Nanobody substitutions against UPF0213 protein NMB0361

The target is NMB0361, a UPF0213 family protein from Pseudomonadota. The site in question is a surface where two helices lie beside a strand and its neighbouring loops.

Target sequence: MNASNWSVYLILCENSAFYCGISPNPQQRLAAHTTGKGAKYTRVFKPVAMRIVAGGMDKGTALRQEIAVKKLTAAQKRQLWEQAEKMPSET

Starting nanobody (VHH) sequence: QWQLVESGGGLVQAGGSLRLSCTASGFTVSSYLMGWYRQTAGNEREWVAFIYAAGVTIYADSVKGRFTISRDNAKNTVYLQMNSLKPEDTAVYYCAADDARRGLASWGQGTPVTVSS

A model of the two together, with the target as the first chain:
Amino acid sequence: MNASNWSVYLILCENSAFYCGISPNPQQRLAAHTTGKGAKYTRVFKPVAMRIVAGGMDKGTALRQEIAVKKLTAAQKRQLWEQAEKMPSET
Amino acid sequence: QWQLVESGGGLVQAGGSLRLSCTASGFTVSSYLMGWYRQTAGNEREWVAFIYAAGVTIYADSVKGRFTISRDNAKNTVYLQMNSLKPEDTAVYYCAADDARRGLASWGQGTPVTVSS
Repeated sequence: MNASNWSVYLILCENSAFYCGISPNPQQRLAAHTTGKGAKYTRVFKPVAMRIVAGGMDKGTALRQEIAVKKLTAAQKRQLWEQAEKMPSET
Repeated sequence: QWQLVESGGGLVQAGGSLRLSCTASGFTVSSYLMGWYRQTAGNEREWVAFIYAAGVTIYADSVKGRFTISRDNAKNTVYLQMNSLKPEDTAVYYCAADDARRGLASWGQGTPVTVSS
């Protein structure tokens, strides 16, 4: 099995929308989004918080999940968000 | 300790249906991300479907519209209803549980499914 350290995450942005991404290092990825080096979306709509919604997977699985999560409605993404544990940086 | 036991696999004709079951012990299925993967000989495991603790479901494109993941919390069991089966669905199917906080996955022993043409 290939390396299984990829996570799917959601970022709550200042416009109350969610950005979905994947990373093998979500803490580093949050720092990139926060400093404007992450993605075009999070440069325009600043990140408020990040939560991991799935972890422990290979990159291919994470990519396929990212695609599926991006197709969810805002309400469904909110449900994933509310069930996900806060990352330490939120407190 | 966490344990997952898959059942319900077998031989089925193309166009047929099977329902796979995954009974968990050591944890509550409604508290974690649960899912199904499958593996053919010589290949990596392929993600099939997830059900999140909140009840949201997602599917791989290859099975969307044909497979349904669900759970019965009273029985601590996750199901995969597989309809309109194709020979390409032939694989060993694995149930998995994922603790997103720790990034760990637990796996069952697998249940083989053969779809004959």

Numbering is sequential along each chain and follows no antibody scheme. Every structure and binding effect here is a computer prediction, not a measurement.

At the start, the binder's CDR2 lies against the target helices around Gln65, Leu72 and Leu80, with framework residues alongside at target Thr61. CDR3 reaches target Ala54, Gly55 and Glu85. Each trial modifies the current lead, initially the starting nanobody.

1. Say we engineer Y52G+A54L into the binder. Gain, loss, or no real change? A large predicted loss. In the current lead, Tyr52 rests on target Val53 and Leu80 and hydrogen-bonds to Gln65, while binder Ala54 sits against target Gln79 and Gln83. The variant cannot be placed reliably. Removing the ring may leave a hollow, and leucine may crowd its neighbours.

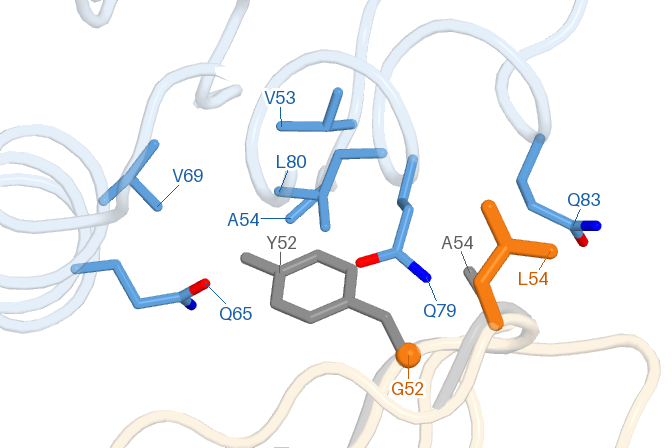
Y52G+A54L near target Val53, Gln65, Leu80 and Gln83, with old side chains gray, new ones orange and target residues blue. Only one of the repeated predictions is pictured each time, with dashes for its possible hydrogen bonds; the text follows the consensus of the predictions, so the two can differ.

2. Is Y52R+R101Y worth making? Probably not; binding is predicted to fall sharply. The binder gives up both the Tyr52 ring and the charge that lets Arg101 form a salt bridge with target Glu85. No dependable pose emerges, and either loss could be responsible.

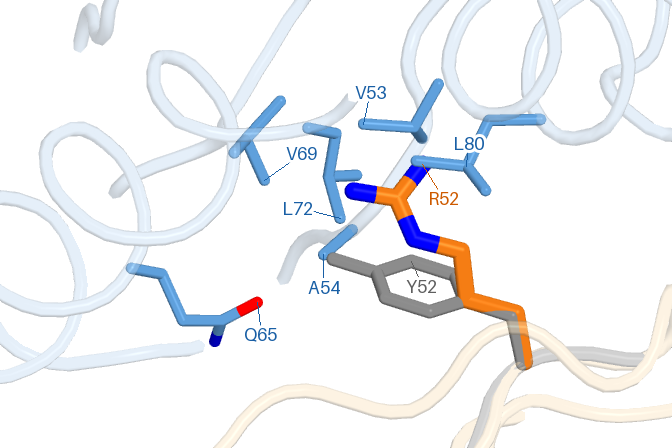
Y52R near target Val53, Gln65 and Leu80.

3. Does predicted binding rise after A53K+G103N? Yes, it rises, and this becomes the current lead. Binder Ala53 only grazes target Gln83, whereas the longer lysine lies against it. Gly103 brushes target Gly55 and Gly56, and its asparagine replacement finds no steady partner. Lysine's reach may help, but neither substitution is tested alone, and some contacts disappear, including the Tyr52 hydrogen bond to target Gln65.

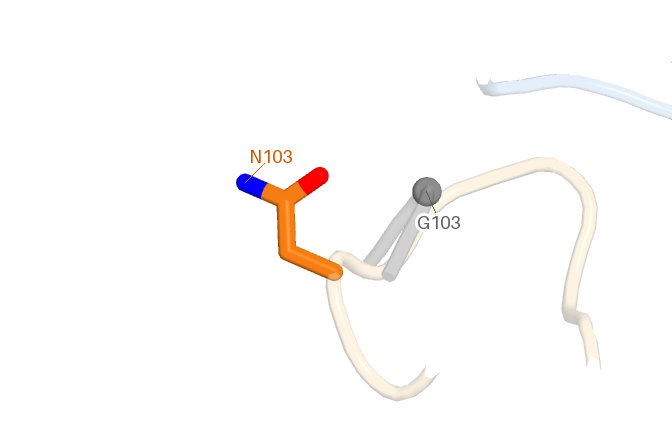
G103N, with no target residue close enough to be drawn.

4. Can we order Y52N+A54Q without worrying about binding? No, a steep drop is expected, and the binding geometry becomes uncertain. Asparagine is probably too small and polar to replace tyrosine against target Val53 and Leu80. Glutamine also adds bulk where alanine fits beside target Gln79 and Gln83.

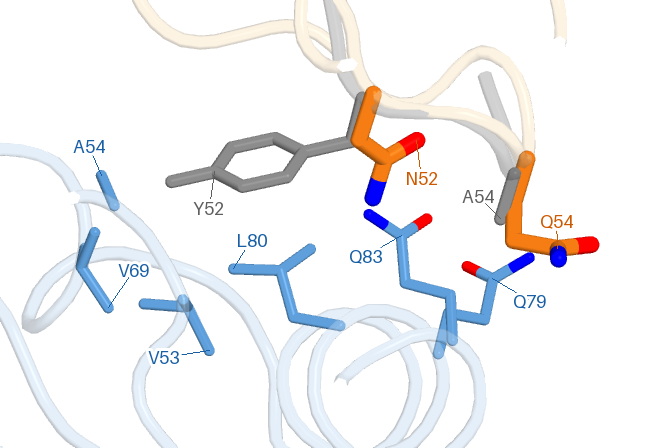
Y52N+A54Q near target Val53, Gln79, Leu80 and Gln83.

5. Suppose we introduce Y52H+T57E. Gain, loss, or no real change? A large loss is predicted, with no trustworthy pose. Histidine keeps a ring, but a smaller, more polar one that may cover target Val53 and Leu80 poorly. Binder Thr57 only skims target Leu72, so glutamate could bring a charge near a hydrophobic surface.

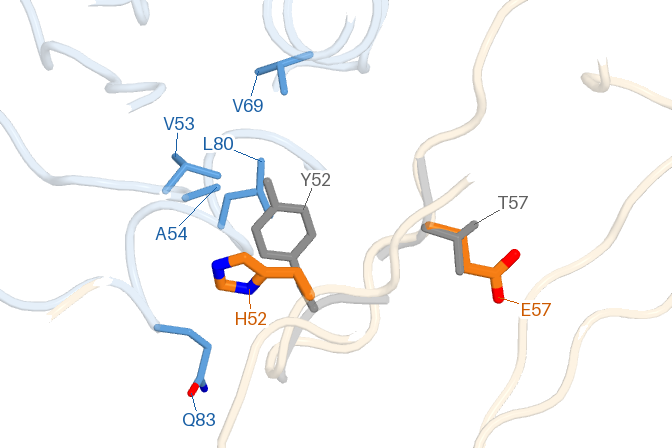
Y52H+T57E near target Val53, Val69 and Leu80.

6. Would V56Y+R101E be worthwhile? Probably not; predicted binding is far weaker. Binder Val56 nestles among target Leu72, Gln79 and Leu80, where tyrosine may be too large. Glutamate in place of Arg101 could turn attraction to target Glu85 into repulsion. Both explanations are inferences, since the variant has no reliable placement.

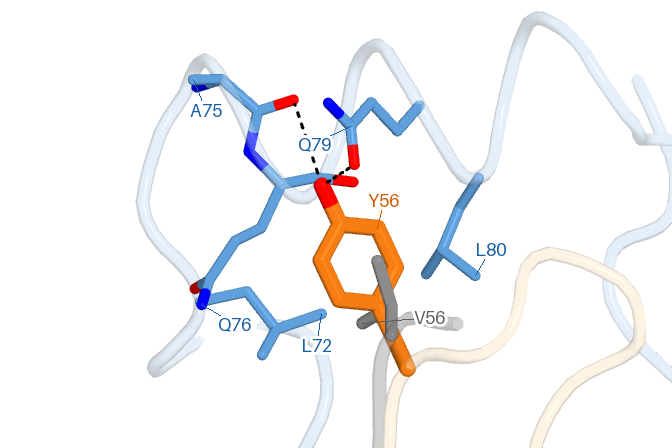
V56Y near target Leu72, Gln79 and Leu80.

7. Does binding rise after Y52R+I58L? No, it is predicted to fall heavily, and the pose is unresolved. Arginine again puts a charge where tyrosine covers hydrophobic target residues. Leucine branches differently from isoleucine and may fit less well against target Ala68 and Leu72, though its share of the loss is unknown.

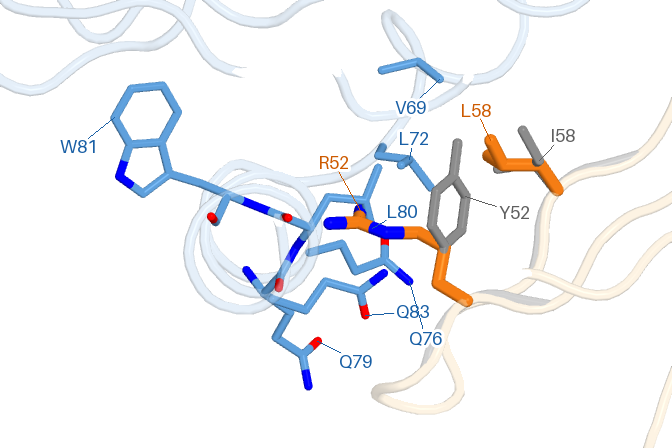
Y52R+I58L near target Val69, Leu72 and Leu80.

8. Can we make D98N+L104R without sacrificing binding? Yes, binding is expected to improve, and the pair is carried forward. In the current lead, Asp98 scarcely meets target Gly55; asparagine, which can donate as well as accept hydrogen bonds, bonds to its backbone. Leu104 has no steady contact, and arginine only brushes target Gly56. Elsewhere, binder Phe50 gains target Met57, Tyr52 regains its bond to target Gln65, and Lys53 forms a salt bridge with target Glu85, while Asp61 loses one with target Lys71. The benefit may therefore be partly indirect.

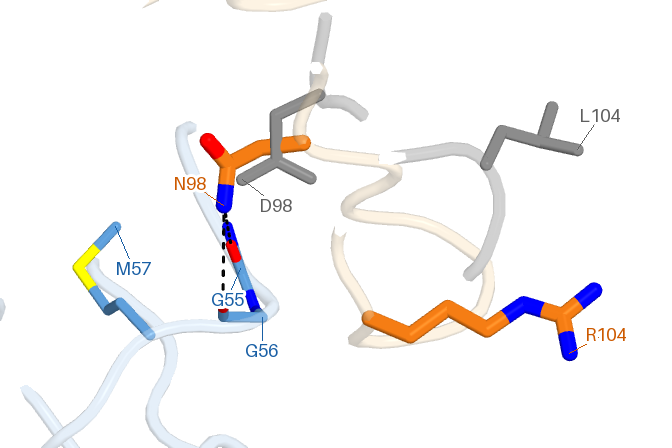
D98N+L104R near target Gly55, Gly56 and Met57.

9. Say we build V56S+N103G. Gain, loss, or no real change? A large predicted loss, without a dependable pose. In the current lead, Asn103 now rests on target Asn5 and hydrogen-bonds to the target backbone at Asn5 and Gly56. Glycine removes that side chain, while serine probably replaces valine poorly against target Leu72 and Leu80.

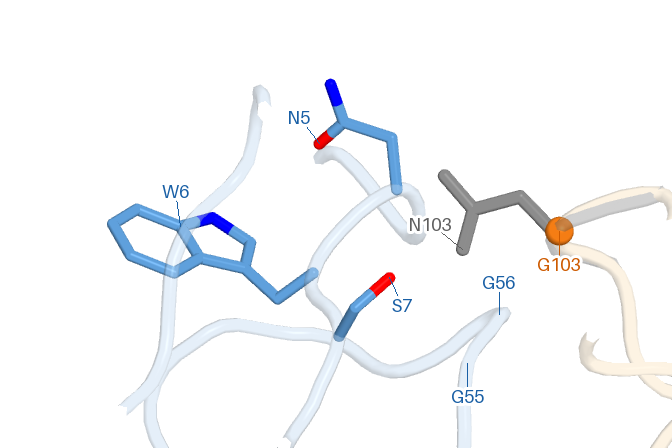
N103G near target Asn5, Gly55 and Gly56.

10. Is A54S+N98L worth making? Probably, yes. A gain is predicted, and this becomes the current lead. Binder position 98 trades its hydrogen bond to target Gly55 for packing across Gly55, Gly56 and Met57. Glycines leave the backbone exposed, which may offer leucine a flat resting place beside the methionine. Binder Ser54 keeps alanine's contact with target Gln79 but not Gln83, and the Lys53 salt bridge is lost.

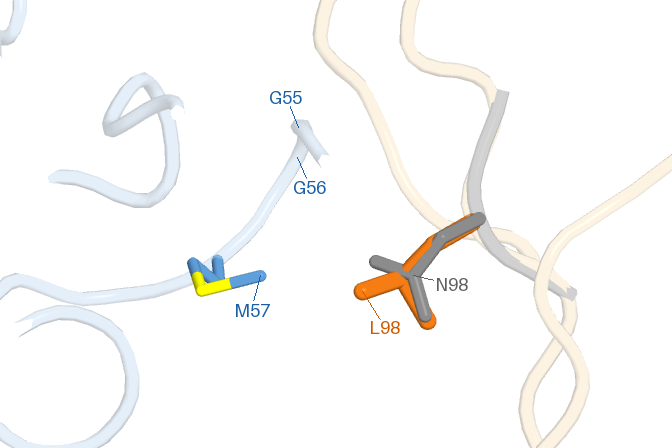
N98L near target Gly55, Gly56 and Met57.

11. Does predicted binding rise after A100T+R104S? No, it stays about level, and the current lead is kept. Binder Ala100 touches target Ala54; threonine also reaches target Ile52 and Gly55, hydrogen-bonding to the latter's backbone. Position 104 stays marginal as serine. The contacts do not explain why the added interactions bring no gain.

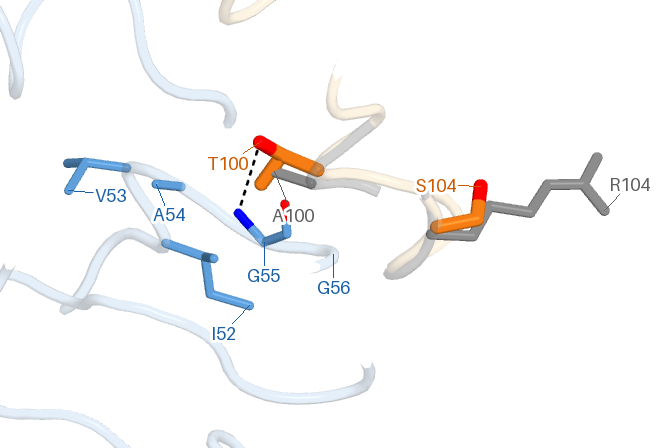
A100T+R104S near target Ile52, Ala54, Gly55 and Gly56.

12. Can we order A100I+R101Y without risking binding? No, a large drop is expected. Isoleucine adds target Ile52 to alanine's contact with target Ala54. Tyrosine touches and hydrogen-bonds to target Glu85 but cannot reproduce arginine's salt bridge. Losing that charge pair is a plausible cause, although the bulkier isoleucine may contribute.

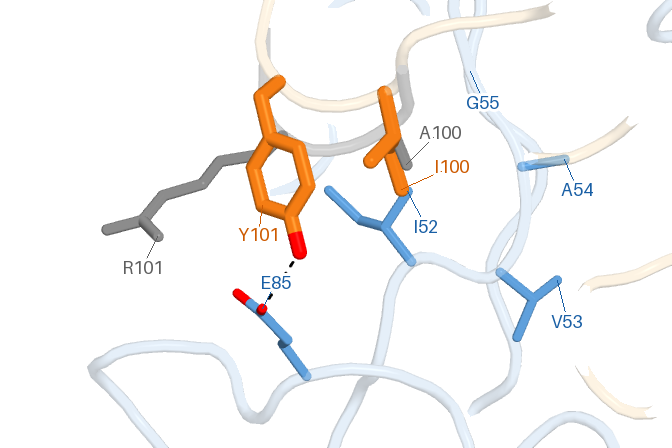
A100I+R101Y near target Ile52, Ala54 and Glu85.

13. Suppose we introduce L98N+D99N. Gain, loss, or no real change? A large loss is predicted. Binder Asn98 recovers its bond to target Gly55 but gives up leucine's coverage of Gly56 and Met57, suggesting that packing matters more here. Binder Asp99 hardly reaches the target and Asn99 has no steady contact, though removing the charge could affect the loop.

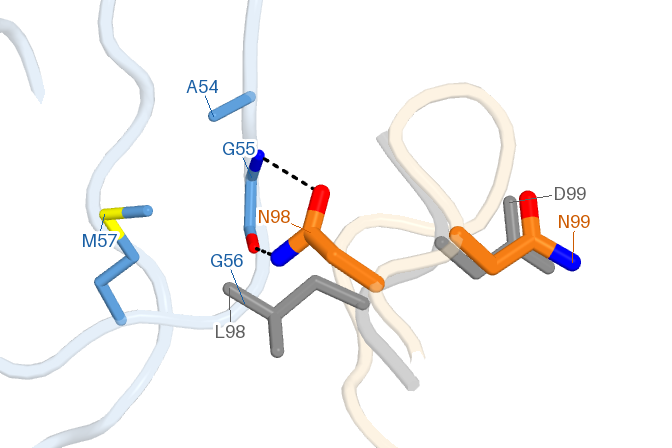
L98N+D99N near target Ala54, Gly55, Gly56 and Met57.

14. Would K53S+N103L be worthwhile? Probably not; predicted binding falls steeply and the pose is uncertain. Binder Lys53 lies along target Gln83 and bonds to its backbone, probably beyond serine's reach. Leucine resembles Asn103 in size, but its side chain cannot hydrogen-bond to target Asn5 or Gly56.

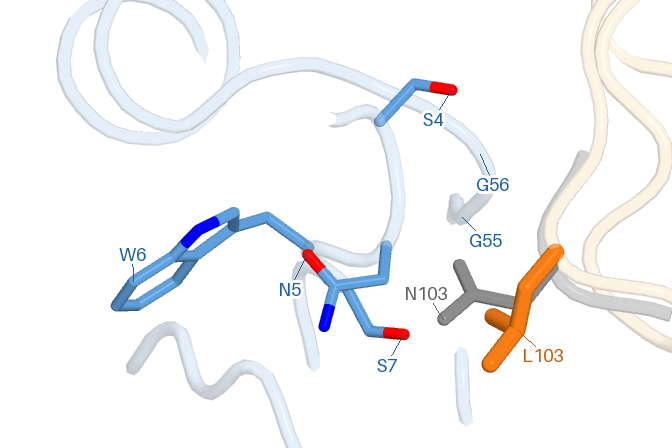
N103L near target Asn5, Ser7 and Gly56.

15. Does binding rise after L98Q+N103Y? No, it is predicted to fall sharply. Glutamine replaces leucine's packing with hydrogen bonds to the target backbone at Gly55 and Gly56. Tyrosine still touches target Asn5 but loses asparagine's backbone bonds. These binder positions seem to have opposite needs, nonpolar at 98 and polar at 103.

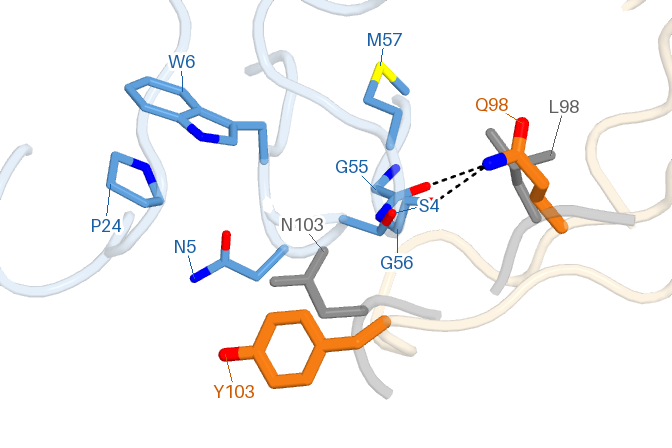
L98Q+N103Y near target Asn5, Gly55, Gly56 and Met57.

16. Can we make K53Q+I58N without losing binding? No, much weaker binding is expected. Glutamine only grazes target Gln83, losing lysine's hold on it. Asparagine keeps isoleucine's contact with target Ala68 and bonds to Gln65, but lets go of Leu72. The new polar bond apparently cannot offset these losses.

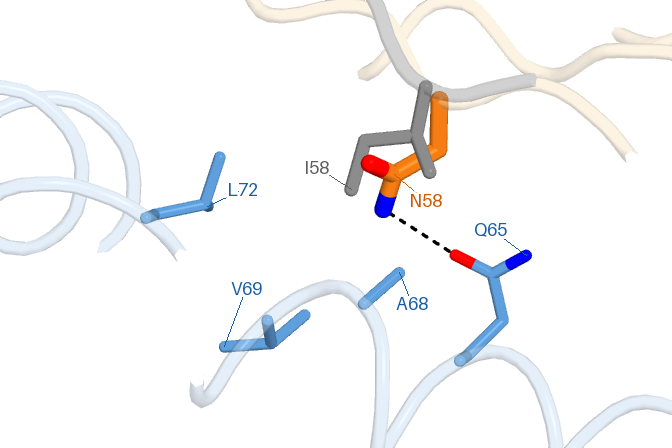
I58N near target Gln65, Ala68 and Leu72.

17. Say we engineer Y52F+K53A. Gain, loss, or no real change? A large predicted loss, with the binder in a different pose. Phenylalanine keeps target Leu80 and lies against Gln65, Ala68 and Leu72, but lacks tyrosine's hydroxyl for bonding to Gln65. Alanine loses lysine's contacts with target Gln83. Either missing anchor could account for the shift.

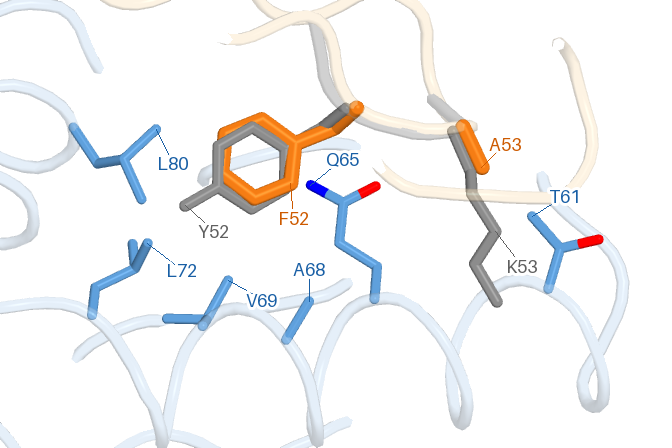
Y52F+K53A near target Thr61, Gln65, Leu72 and Leu80, with the old binder laid onto the new pose.

The best design overall comes from trial 10. It carries A53K+A54S+D98L+G103N+L104R and is predicted to bind far better than the starting nanobody, with a confidently modelled interface.

Final sequence: QWQLVESGGGLVQAGGSLRLSCTASGFTVSSYLMGWYRQTAGNEREWVAFIYKSGVTIYADSVKGRFTISRDNAKNTVYLQMNSLKPEDTAVYYCAALDARRNRASWGQGTPVTVSS

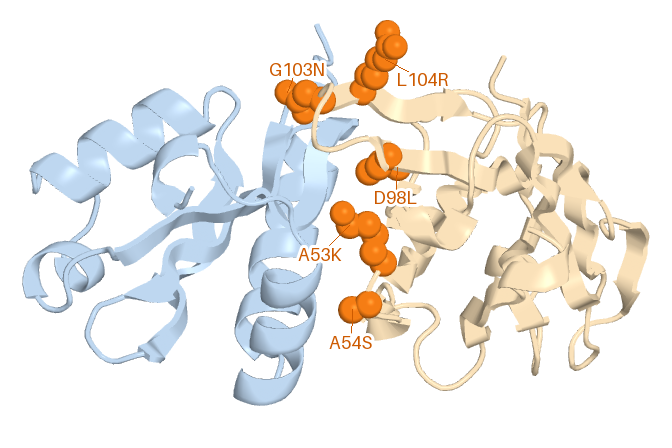
The whole final complex, with the target pale blue, the binder pale orange and side chains that differ from the start as orange spheres.

Against the target helices, the predictions favor hydrophobic packing edged by hydrogen bonds. Binder Tyr52 supplies a ring for target Leu80 and a hydroxyl for Gln65. Binder Val56 and Ile58 provide branched nonpolar surfaces around target Leu72, and the long Lys53 reaches target Gln83. Binder Trp47 and Phe50 cover target Thr61 and Gln65, though neither is varied.

In CDR3, the predictions favor a nonpolar Leu98 over target Gly55 to Met57, a positive Arg101 opposite target Glu85, and a small amide, Asn103, for the target backbone at Asn5 and Gly56. Binder positions 100 and 104 appear more tolerant, accepting threonine and serine together.

The predictions argue against replacing binder Tyr52, shortening Lys53, removing the charge at 101, or exchanging nonpolar packing for extra hydrogen bonds. Because every trial pairs its substitutions, each single-position preference remains an inference.